Study questions on a nanobody against a DUF4760 domain-containing protein

The target is a DUF4760 domain-containing protein from Paracoccaceae, with this sequence: MSDLFSRLGSPEWQWIWAALQTFTLIGGFYFVIRQIRLAQVQNSISHLNFFREIWISPAILRARRSFNAAPVVADGEIRAHEDVMCLFFNDIGIAIRTGQVDKVHVVRFFGFFVEGYWLLMSEQIQRCRDRASDPSIYGSFERLYEIVIQENERYGLGTLTASRLGMFVKEEAALANFYLDAPA
The starting binder is a nanobody, numbered straight along its chain: QVQLVESGGGLVQAGGSLRLSCAASGFTISTANARWYRQAPGKEREWVAAIYSDGGSTYYADSVKGRFTISRDNAKNTVYLQMNSLKPEDTAVYYCNVSPKVSDYYYLYYWGQGTQVTVSA

Here is the predicted structure of the unmutated complex.
């Protein structure tokens, strides 16, 4: 009867204990990896929600509305509402590059707007870059646009046309006016 | 059918000159902006020069200022890049990019297939 406890330490049982320890370590390692991945997802969602809150802020809504009232004139002189919008998307592009937010989540929530505002601003940005001899101006916004187009193509989604882009500007102004609750 | 065709590339000795041409078909360049880019093997594409339809303003990368001249001939529907005082570091495939305005809100961007420029020491 007491022989059972002494045999648990014997050489003939040590491979069983080694196997149990190995299995436990593998299981523990897998659990840790899963916890790290879950934490990364939760952190990405928190950063995404931060950008979504800014997206409906009064400052951003006023900028979104201003594209209808002050259409982009591609002269290379970035207007205040244009800079606000370009910086917002540039910051999202930086957040993807630094691993703070997941690109798939960004495409799902912002992809339509990234495409629309990039197409509105693309020549204005290119002229700004040409005049400054600085191709890096709003470079993370451009990278974000490329990600959006690549993901849209992967999922078979269409891209904005010239006629749809004019409607996009009007829809953005209407939406911004609704949230701002401004008198006519 | 929209098409951009670059030509005028080739092999030239250092200090030599080449003129690249970018002939557009399927649209007019009179309201379009035009740019030249280049890409050396294993390097990212680099902007070289720009010319605008409004006023004909030109801009150049610092690495080519004073050596390269961008121009356009709207009657021939063609954009040019005159490259003088060529250096071995100018060796690359040169791409023409032409961006006509298609609405108040939208520019298209058309790319050529590229033309090889090789500058020997």
């Amino acid at each position: 009867m007491s022989d059972l406890f002494s045999r648990l330490g014997s050489p003939e049982w040590q491979w069983i204990w080694a196997a149990l320890q190995t299995f436990t370590l593998i299981g523990g390692f897998y659990f840790v990896i899963r916890q790290i991945r879950l934490a990364q997802v939760q952190n990405s969602i928190s950063h995404l929600n931060f950008f979504r809150e800014i997206w409906i802020s009064p400052a951003i809504l006023r900028a979104r509305r201003s594209f209808n009232a002050a259409p982009v004139v591609a002269d290379g002189e970035i207007r205040a509402h244009e800079d606000v919008m370009c910086l917002f998307f540039n910051d999202i592009g930086i957040a993807i590059r630094t691993g703070q937010v997941d690109k798939v989540h960004v495409v799902r929530f912002f992809g339509f707007f990234v495409e629309g505002y990039w197409l509105l601003m693309s020549e204005q940005i290119q002229r700004c870059r040409d005049r400054a001899s600085d191709p890096s101006i709003y470079g993370s916004f451009e990278r974000l646009y490329e990600i959006v187009i690549q993901e849209n193509e992967r999922y078979g989604l269409g891209t904005l046309t010239a006629s749809r882009l004019g409607m996009f500007v009007k829809e953005e102004a209407a939406l911004a006016n609704f949230y701002l609750d401004a008198p006519a | 059918q929209v098409q951009l065709v670059e030509s005028g590339g080739g092999l030239v000795q250092a200090g030599g000159s080449l003129r690249l041409s970018c002939a557009a078909s399927g649209f007019t360049i009179s309201t379009a902006n035009a740019r030249w880019y280049r890409q050396a093997p294993g390097k990212e594409r680099e902007w070289v020069a720009a010319i605008y339809s409004d006023g004909g303003s030109t801009y150049y990368a610092d690495s080519v200022k004073g050596r390269f001249t961008i121009s356009r001939d709207n009657a021939k529907n063609t954009v040019y890049l005159q490259m003088n005082s060529l250096k071995p570091e100018d060796t690359a495939v040169y791409y023409c990019n032409v961006s006509p305005k298609v609405s108040d809100y939208y520019y298209l961007y058309y790319w050529g297939q590229g033309t090889q420029v090789t500058v020997s020491a």
Every structure and every binding outcome below is computed; none has been measured.

If Y106V were made in the binder, would binding to the target suffer? No, it is predicted to hold about steady. Tyr106 sits in CDR3, against the target's Leu119, Ala162 and Leu165. Val106 keeps Ala162 and Leu165 but loses Leu119. A small greasy side chain probably still suits this greasy patch well enough to offset the lost contact. With no gain, the starting design remains the parent sequence, the one each new candidate is built on and compared with.

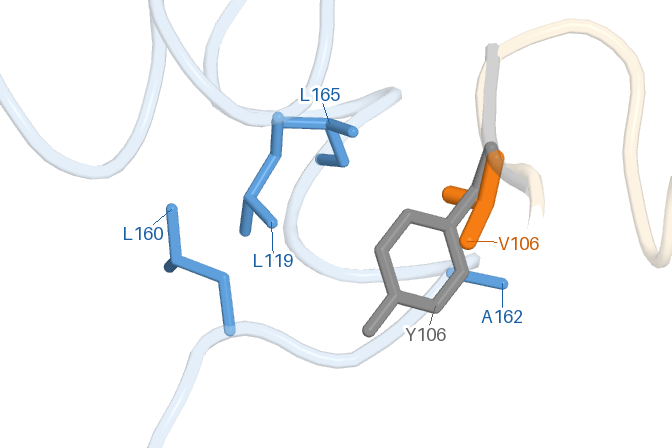
Close-up of Y106V, with the old side chain in gray, the new one in orange and the target's Leu119, Leu160, Ala162 and Leu165 in blue. Throughout, dashed lines are the polar contacts of just the one model drawn; a bond that most other predictions lack is treated as absent in the text.

Could you give me your verdict on D104E with Y109H, both in CDR3: a help, a hindrance, or neither for binding the target? A hindrance, by prediction. Tyr109 hydrogen-bonds to the target's Ser122 and Glu123, including the Glu123 backbone, whereas His109 only grazes the two. Position 104 goes from a faint touch on Val72 to nothing steady. Elsewhere the binder gains a contact from Arg35 to Asp130, a hydrogen bond from Tyr60's backbone to Ser133 and one from Ser99 to Glu123, yet these don't make up the difference. The lost Tyr109 bonds are the likelier cause, though the swaps were made together. The parent sequence stays.

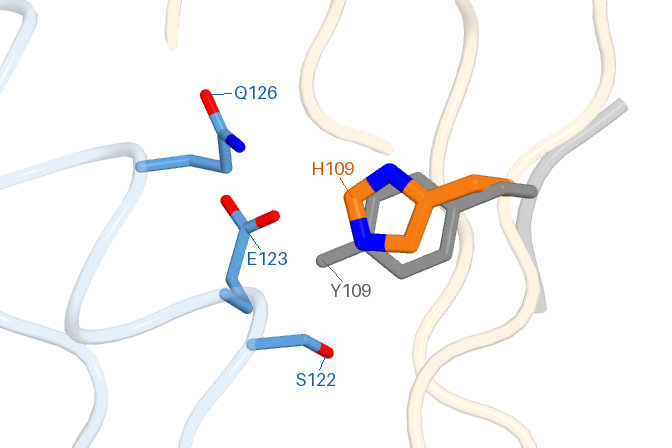
Close-up of Y109H beside the target's Ser122, Glu123 and Gln126.

Is it true, as my colleague thinks, that the S99R variant binds the target more poorly than the parent sequence? Yes, your colleague is right, and the predicted loss is large. Ser99, in CDR3, lightly touches the target's Glu123. Arginine's positive charge might seem welcome beside a glutamate, but the model can no longer place the binder with confidence, so there are no new contacts to read. Arginine's much greater size may be the trouble. The parent sequence is unchanged.

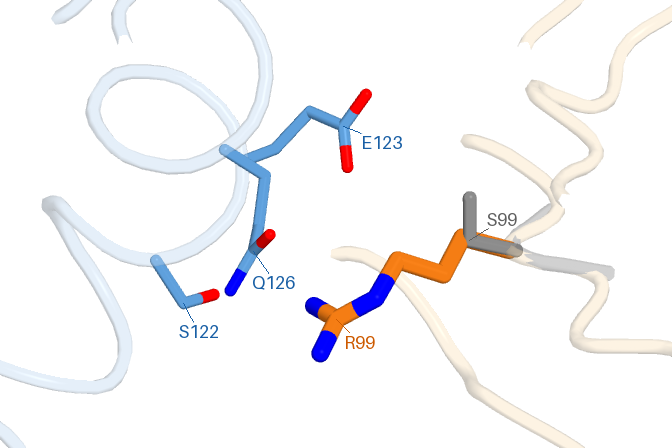
Close-up of S99R, laid onto the earlier design's pose, near the target's Ser122, Glu123 and Gln126.

Will the target be bound less tightly after S103A, Y105N and Y106W, all in CDR3? Yes, less tightly, according to the prediction. Tyr105 lies against the target's Leu120, Leu165, Gly166 and Val169; Asn105 leaves them all and meets Val72 instead. Trp106 keeps Tyr106's three contacts and adds Thr161, while Ala103 loses a faint touch on Ala162. A small polar side chain at 105 is probably a poor match for that greasy surface, but the trio can't be separated. The parent sequence stands.

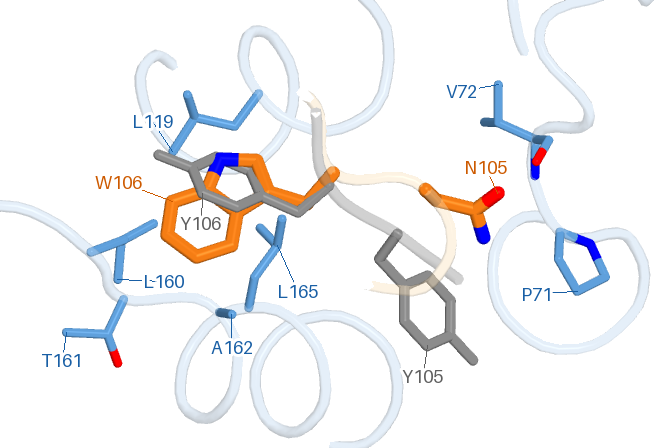
Close-up of Y105N and Y106W, with the target's Pro71, Val72, Leu119, Leu160, Thr161, Ala162 and Leu165.

I'd be much obliged if you could tell me whether Y105N, Y106I and Y109F together improve the binder's affinity for the target. No, predicted affinity drops sharply. In the parent sequence, Tyr105 and Tyr106 cover the target's greasy patch and Tyr109 hydrogen-bonds to Ser122 and Glu123. With all three replaced, the binder has no reliable modelled position. Phe109 has no hydroxyl with which to replace Tyr109's bonds, which may contribute, but no single swap can be blamed. The parent sequence is kept.

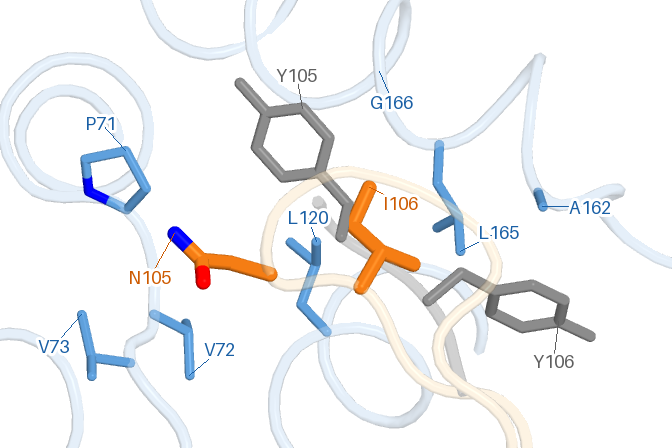
Close-up of Y105N and Y106I, with the target's Pro71, Val72, Val73, Leu120, Ala162, Leu165 and Gly166.

If D54E and Y106F were made, would binding suffer? Yes, it is expected to weaken. Asp54, in CDR2, forms a salt bridge with the target's Arg127, and Glu54 keeps it. Phe106 holds on to Leu119 and Ala162 and gains Thr161, but loses Leu165. The binder's Arg35 also ends up close to the target's Arg127, and two positive charges should repel. That may explain part of the loss, without showing which swap is responsible. The parent sequence does not change.

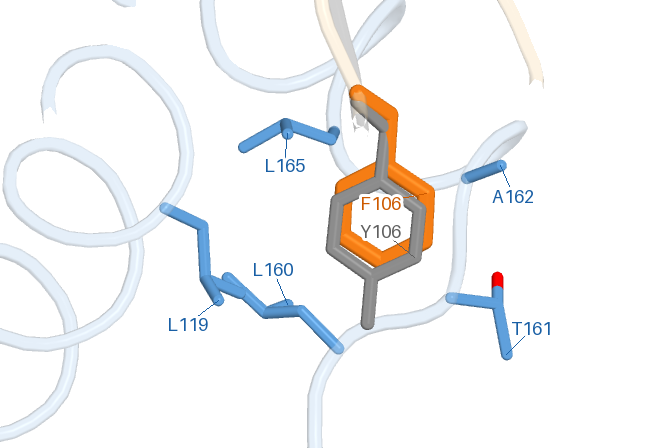
Close-up of Y106F beside the target's Leu119, Leu160, Thr161, Ala162 and Leu165.

What is your verdict on Y59I, in CDR2: a help, a hindrance, or neither? A hindrance, the model predicts. Ile59 still rests against Asp130 and Arg131 of the target, just as Tyr59 did. Around it, Arg35 gains a contact with Asp130 and Ala50 loses one. The contacts alone explain little; perhaps a purely greasy side chain suits this charged pair less well than tyrosine, which is aromatic and partly polar. The parent sequence remains in place.

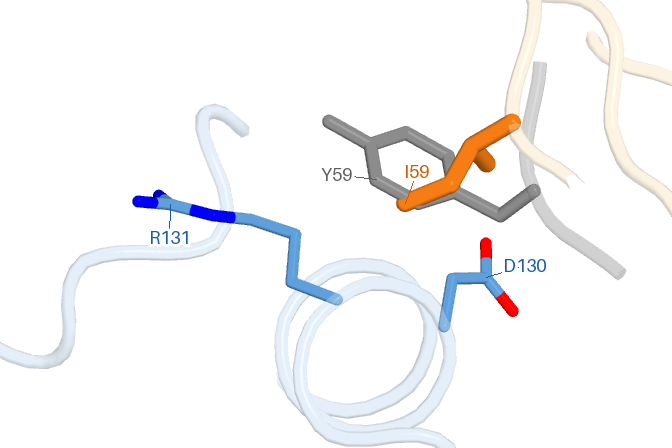
Close-up of Y59I beside the target's Asp130 and Arg131.

My colleague thinks that the variant with I29V, A34S and Y109H binds the target more poorly than the parent sequence. Is that so? Yes, that is the prediction. Positions 29 and 34, in CDR1, have no steady target contact before or after. His109 keeps a hydrogen bond to Glu123 but loses those to Ser122 and the Glu123 backbone. Tyr105 trades Leu165 for Pro71. Tyr60's backbone bonds to Ser133 and Ser99 bonds to Glu123, again without rescuing the candidate. Histidine's weaker hold at 109 is a plausible cause, not an isolated one. The parent sequence stays.

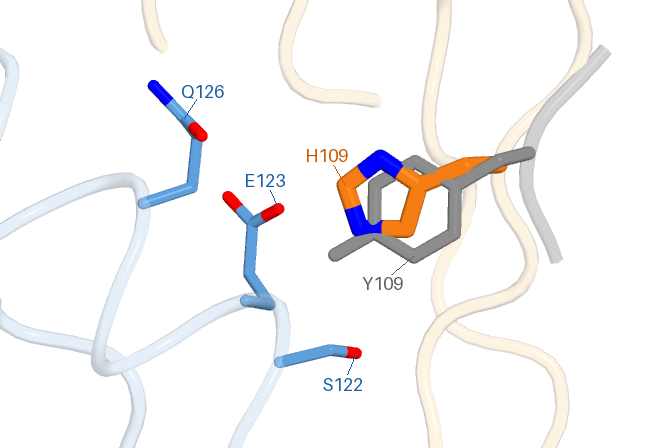
Close-up of Y109H, from the candidate that also carries I29V and A34S, with the target's Ser122, Glu123 and Gln126.

Will the target be bound less tightly after S57E and S103N? No, more tightly, by prediction. Ser57, in CDR2, has no steady contact, while Glu57 forms a salt bridge with the target's Arg127. Asn103, like Ser103, makes only slight contact with Ala162. The new pairing of opposite charges is the likelier source of the gain, although the swaps arrived together. Both are carried forward, so the parent sequence now has Glu57 and Asn103.

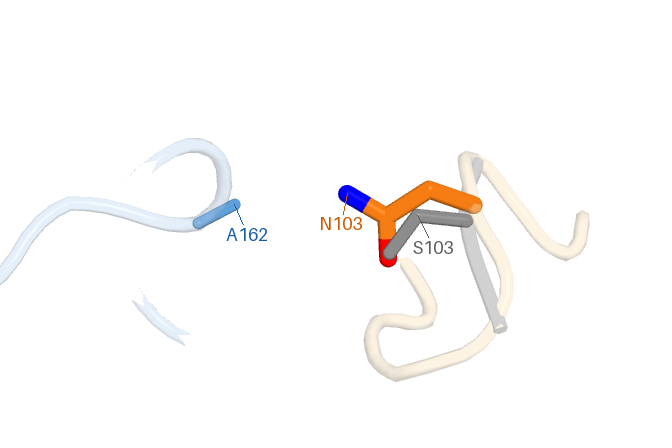
Close-up of S103N beside the target's Ala162.

Does N33R with Y109K improve the affinity of this binder for the target? No, predicted affinity falls steeply. Asn33, in CDR1, and Tyr109 both hydrogen-bond to the target's Glu123. The swaps put two positive side chains near that glutamate, yet the model finds no dependable placement. Opposite charge evidently isn't sufficient here, and this pair doesn't say which swap does the harm. The parent sequence, with Glu57 and Asn103, is retained.

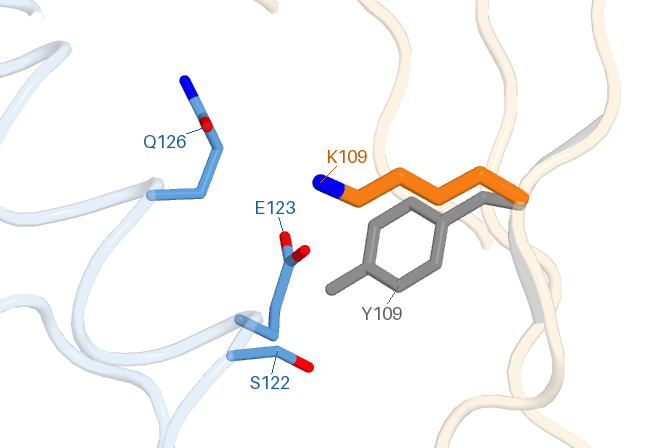
Close-up of Y109K, laid onto the earlier design's pose, with the target's Ser122, Glu123 and Gln126.

If R35E and Y59Q were made, would binding suffer? Yes, badly, the model predicts. Arg35, in CDR1, forms salt bridges with the target's Glu123 and Asp130 and lies against Gln126. Glu35 would set a negative charge before two others, and repulsion is the likely result. The binder loses its confident placement, and Gln59 may add to the harm. The parent sequence is as before.

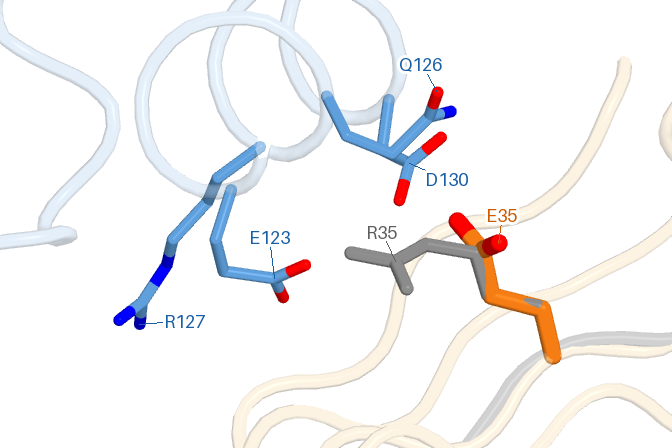
Close-up of R35E, laid onto the earlier design's pose, with the target's Glu123, Gln126, Arg127 and Asp130.

And your verdict on N33R, D54E and Y109K together: a help, a hindrance, or neither? A hindrance, and a large one by prediction. In the parent sequence, Asn33 and Tyr109 bond to the target's Glu123 and Asp54 pairs with Arg127. With all three changed, no trustworthy placement remains, so the contacts can't show how Glu54 or Lys109 behaves. The parent sequence holds its place.

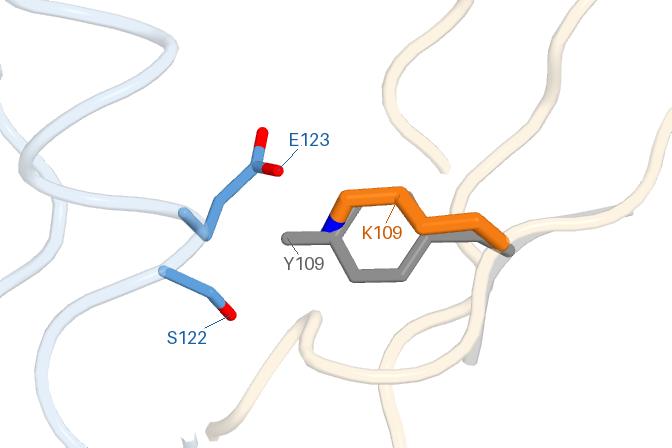
Close-up of Y109K, from the candidate that also carries N33R and D54E, laid onto the earlier design's pose near the target's Ser122 and Glu123.

Is my colleague right that N33R alone makes the binder hold the target more poorly? Yes, and the predicted drop is again large. This candidate isolates the swap: replacing Asn33, with its hydrogen bond to Glu123, is enough to cost the model its confident placement. Arginine is much bulkier than asparagine, which may matter more than its favorable charge. The parent sequence keeps Asn33.

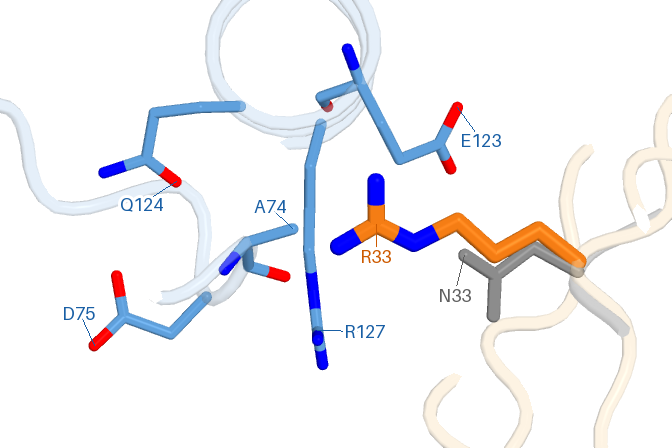
Close-up of N33R, laid onto the earlier design's pose, with the target's Ala74, Asp75, Glu123, Gln124 and Arg127.

Will binding be less tight after D54E, P100L and Y109K? No, it is predicted to be tighter. Lys109 replaces tyrosine's hydrogen bonds to Ser122 and Glu123 with a salt bridge to Glu123. Glu54 only brushes Arg127, and position 100, in CDR3, has no steady contact either way. Tyr60's backbone bonds to Ser133, and Ser99 bonds to Glu123. The lysine–glutamate charge pair probably helps, but the three swaps share the credit. All are carried forward: the parent sequence now has Glu54, Leu100 and Lys109 as well.

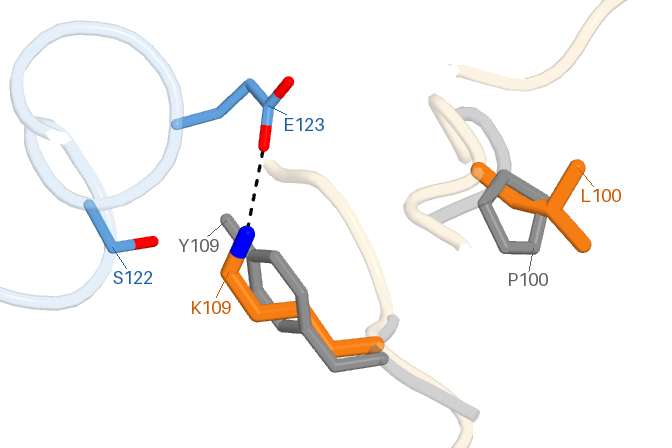
Close-up of Y109K and P100L, with the target's Ser122 and Glu123.

Would L108E, in CDR3, improve the binder's affinity for the target? Yes, predicted affinity improves. Neither Leu108 nor Glu108 has a steady target contact, so the contacts do not explain the gain. The swap is carried forward, and Glu108 joins the parent sequence.

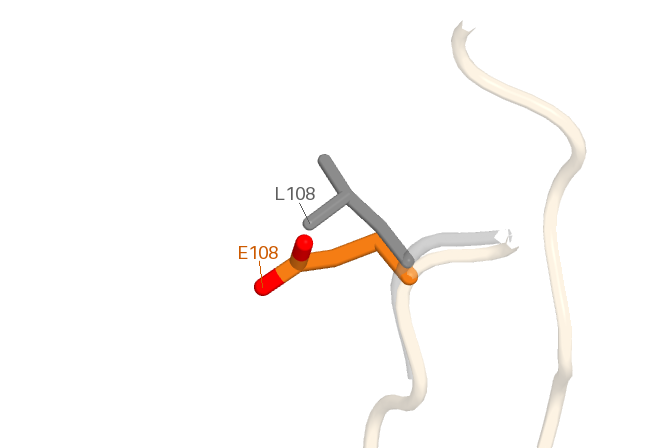
Close-up of L108E, where no target residue is close enough to be drawn.

If R35A and Y59T were made, would binding to the target suffer? Yes, severely, by prediction. Alanine has no charge with which to replace Arg35's salt bridges to Glu123 and Asp130, and Thr59 is smaller than the tyrosine beside Asp130 and Arg131. Confident placement is lost. The missing charge at 35 is a likely factor, though not a separated one. The parent sequence is untouched.

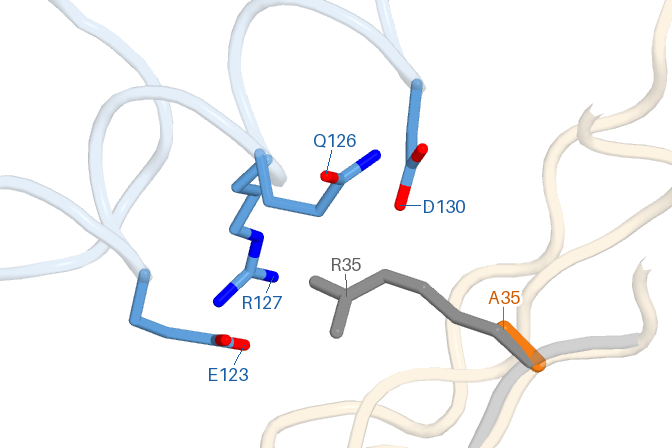
Close-up of R35A, laid onto the earlier design's pose, with the target's Glu123, Gln126, Arg127 and Asp130.

Give me your verdict, please, on Y52H, N103F and Y105V: a help, a hindrance, or neither? A hindrance, with a large predicted loss. His52, in CDR2, keeps Tyr52's contacts with Arg127 and Asp130, including the hydrogen bond to Asp130. Phe103 rests against Ala162 but gives up Asn103's hydrogen bond to that residue's backbone. Val105 keeps only light touches on Val72 and Leu120, losing Leu165, Gly166 and Val169. Arg35 gains contact with Asp130, while Glu57 loses its salt bridge with Arg127. Valine is probably too small to cover what Tyr105 covered, but several losses coincide. The parent sequence stays.

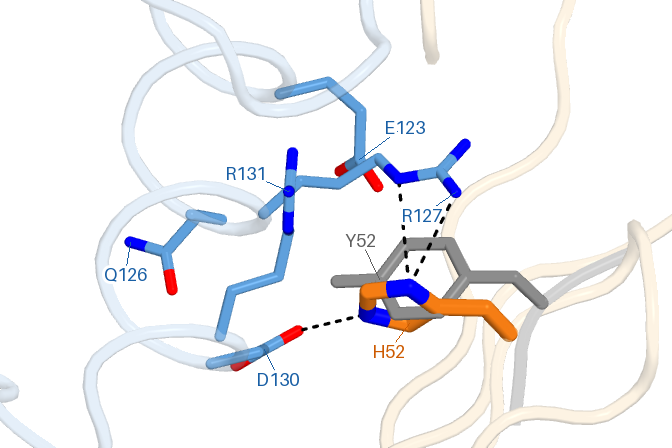
Close-up of Y52H, with the target's Glu123, Gln126, Arg127, Asp130 and Arg131.

Does the variant with N33I, Y59E and Y105F bind more poorly than the parent sequence, as my colleague believes? Yes, far more poorly, by prediction. Ile33 cannot make a side-chain hydrogen bond to Glu123 as Asn33 does, which may be part of the reason. Since the model gives no firm placement and three swaps came together, the effect of Phe105 or Glu59 alone stays unknown. The parent sequence is kept.

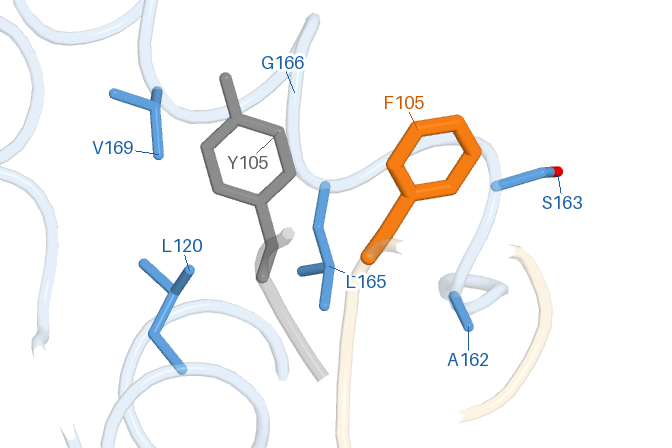
Close-up of Y105F, laid onto the earlier design's pose, with the target's Leu120, Ala162, Ser163, Leu165, Gly166 and Val169.

The best design overall is therefore the parent sequence with D54E, S57E, P100L, S103N, L108E and Y109K, predicted to bind far better than the start: QVQLVESGGGLVQAGGSLRLSCAASGFTISTANARWYRQAPGKEREWVAAIYSEGGETYYADSVKGRFTISRDNAKNTVYLQMNSLKPEDTAVYYCNVSLKVNDYYYEKYWGQGTQVTVSA

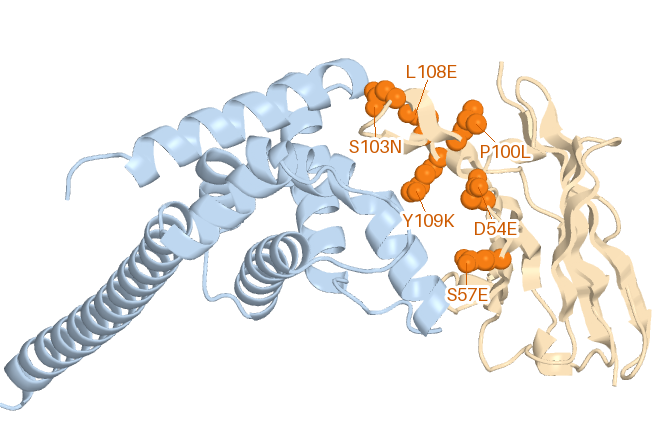
The whole final complex, with the target in pale blue, the binder in pale orange and the side chains that differ from the start as orange spheres.

What does this target want from a binder? The predictions favor matching two kinds of surface. Around Glu123, Arg127 and Asp130, they favor complementary charge and polarity. Arg35 appears to need its positive charge, as both candidates that removed it fared far worse, though position 59 changed each time. Asn33 is best left alone: arginine fails there even by itself, and isoleucine fails in company. Ser99 should stay small, since arginine is strongly disfavored. A glutamate at 57 can reach Arg127. At 109, lysine pairs with Glu123 in the best design, while histidine and phenylalanine appear only in losing combinations. Tyr59 also looks worth keeping, because isoleucine alone weakens predicted binding.

Against the greasy patch of Leu119, Leu120, Ala162, Leu165, Gly166 and Val169, the predictions favor a large aromatic side chain at 105, where tyrosine outlasts every replacement, though none was tried alone. Position 106 is more forgiving, since valine does about as well as tyrosine. Above all, avoid negative charge facing Glu123 and Asp130, and avoid bulk at 33 and 99, even when its charge looks right.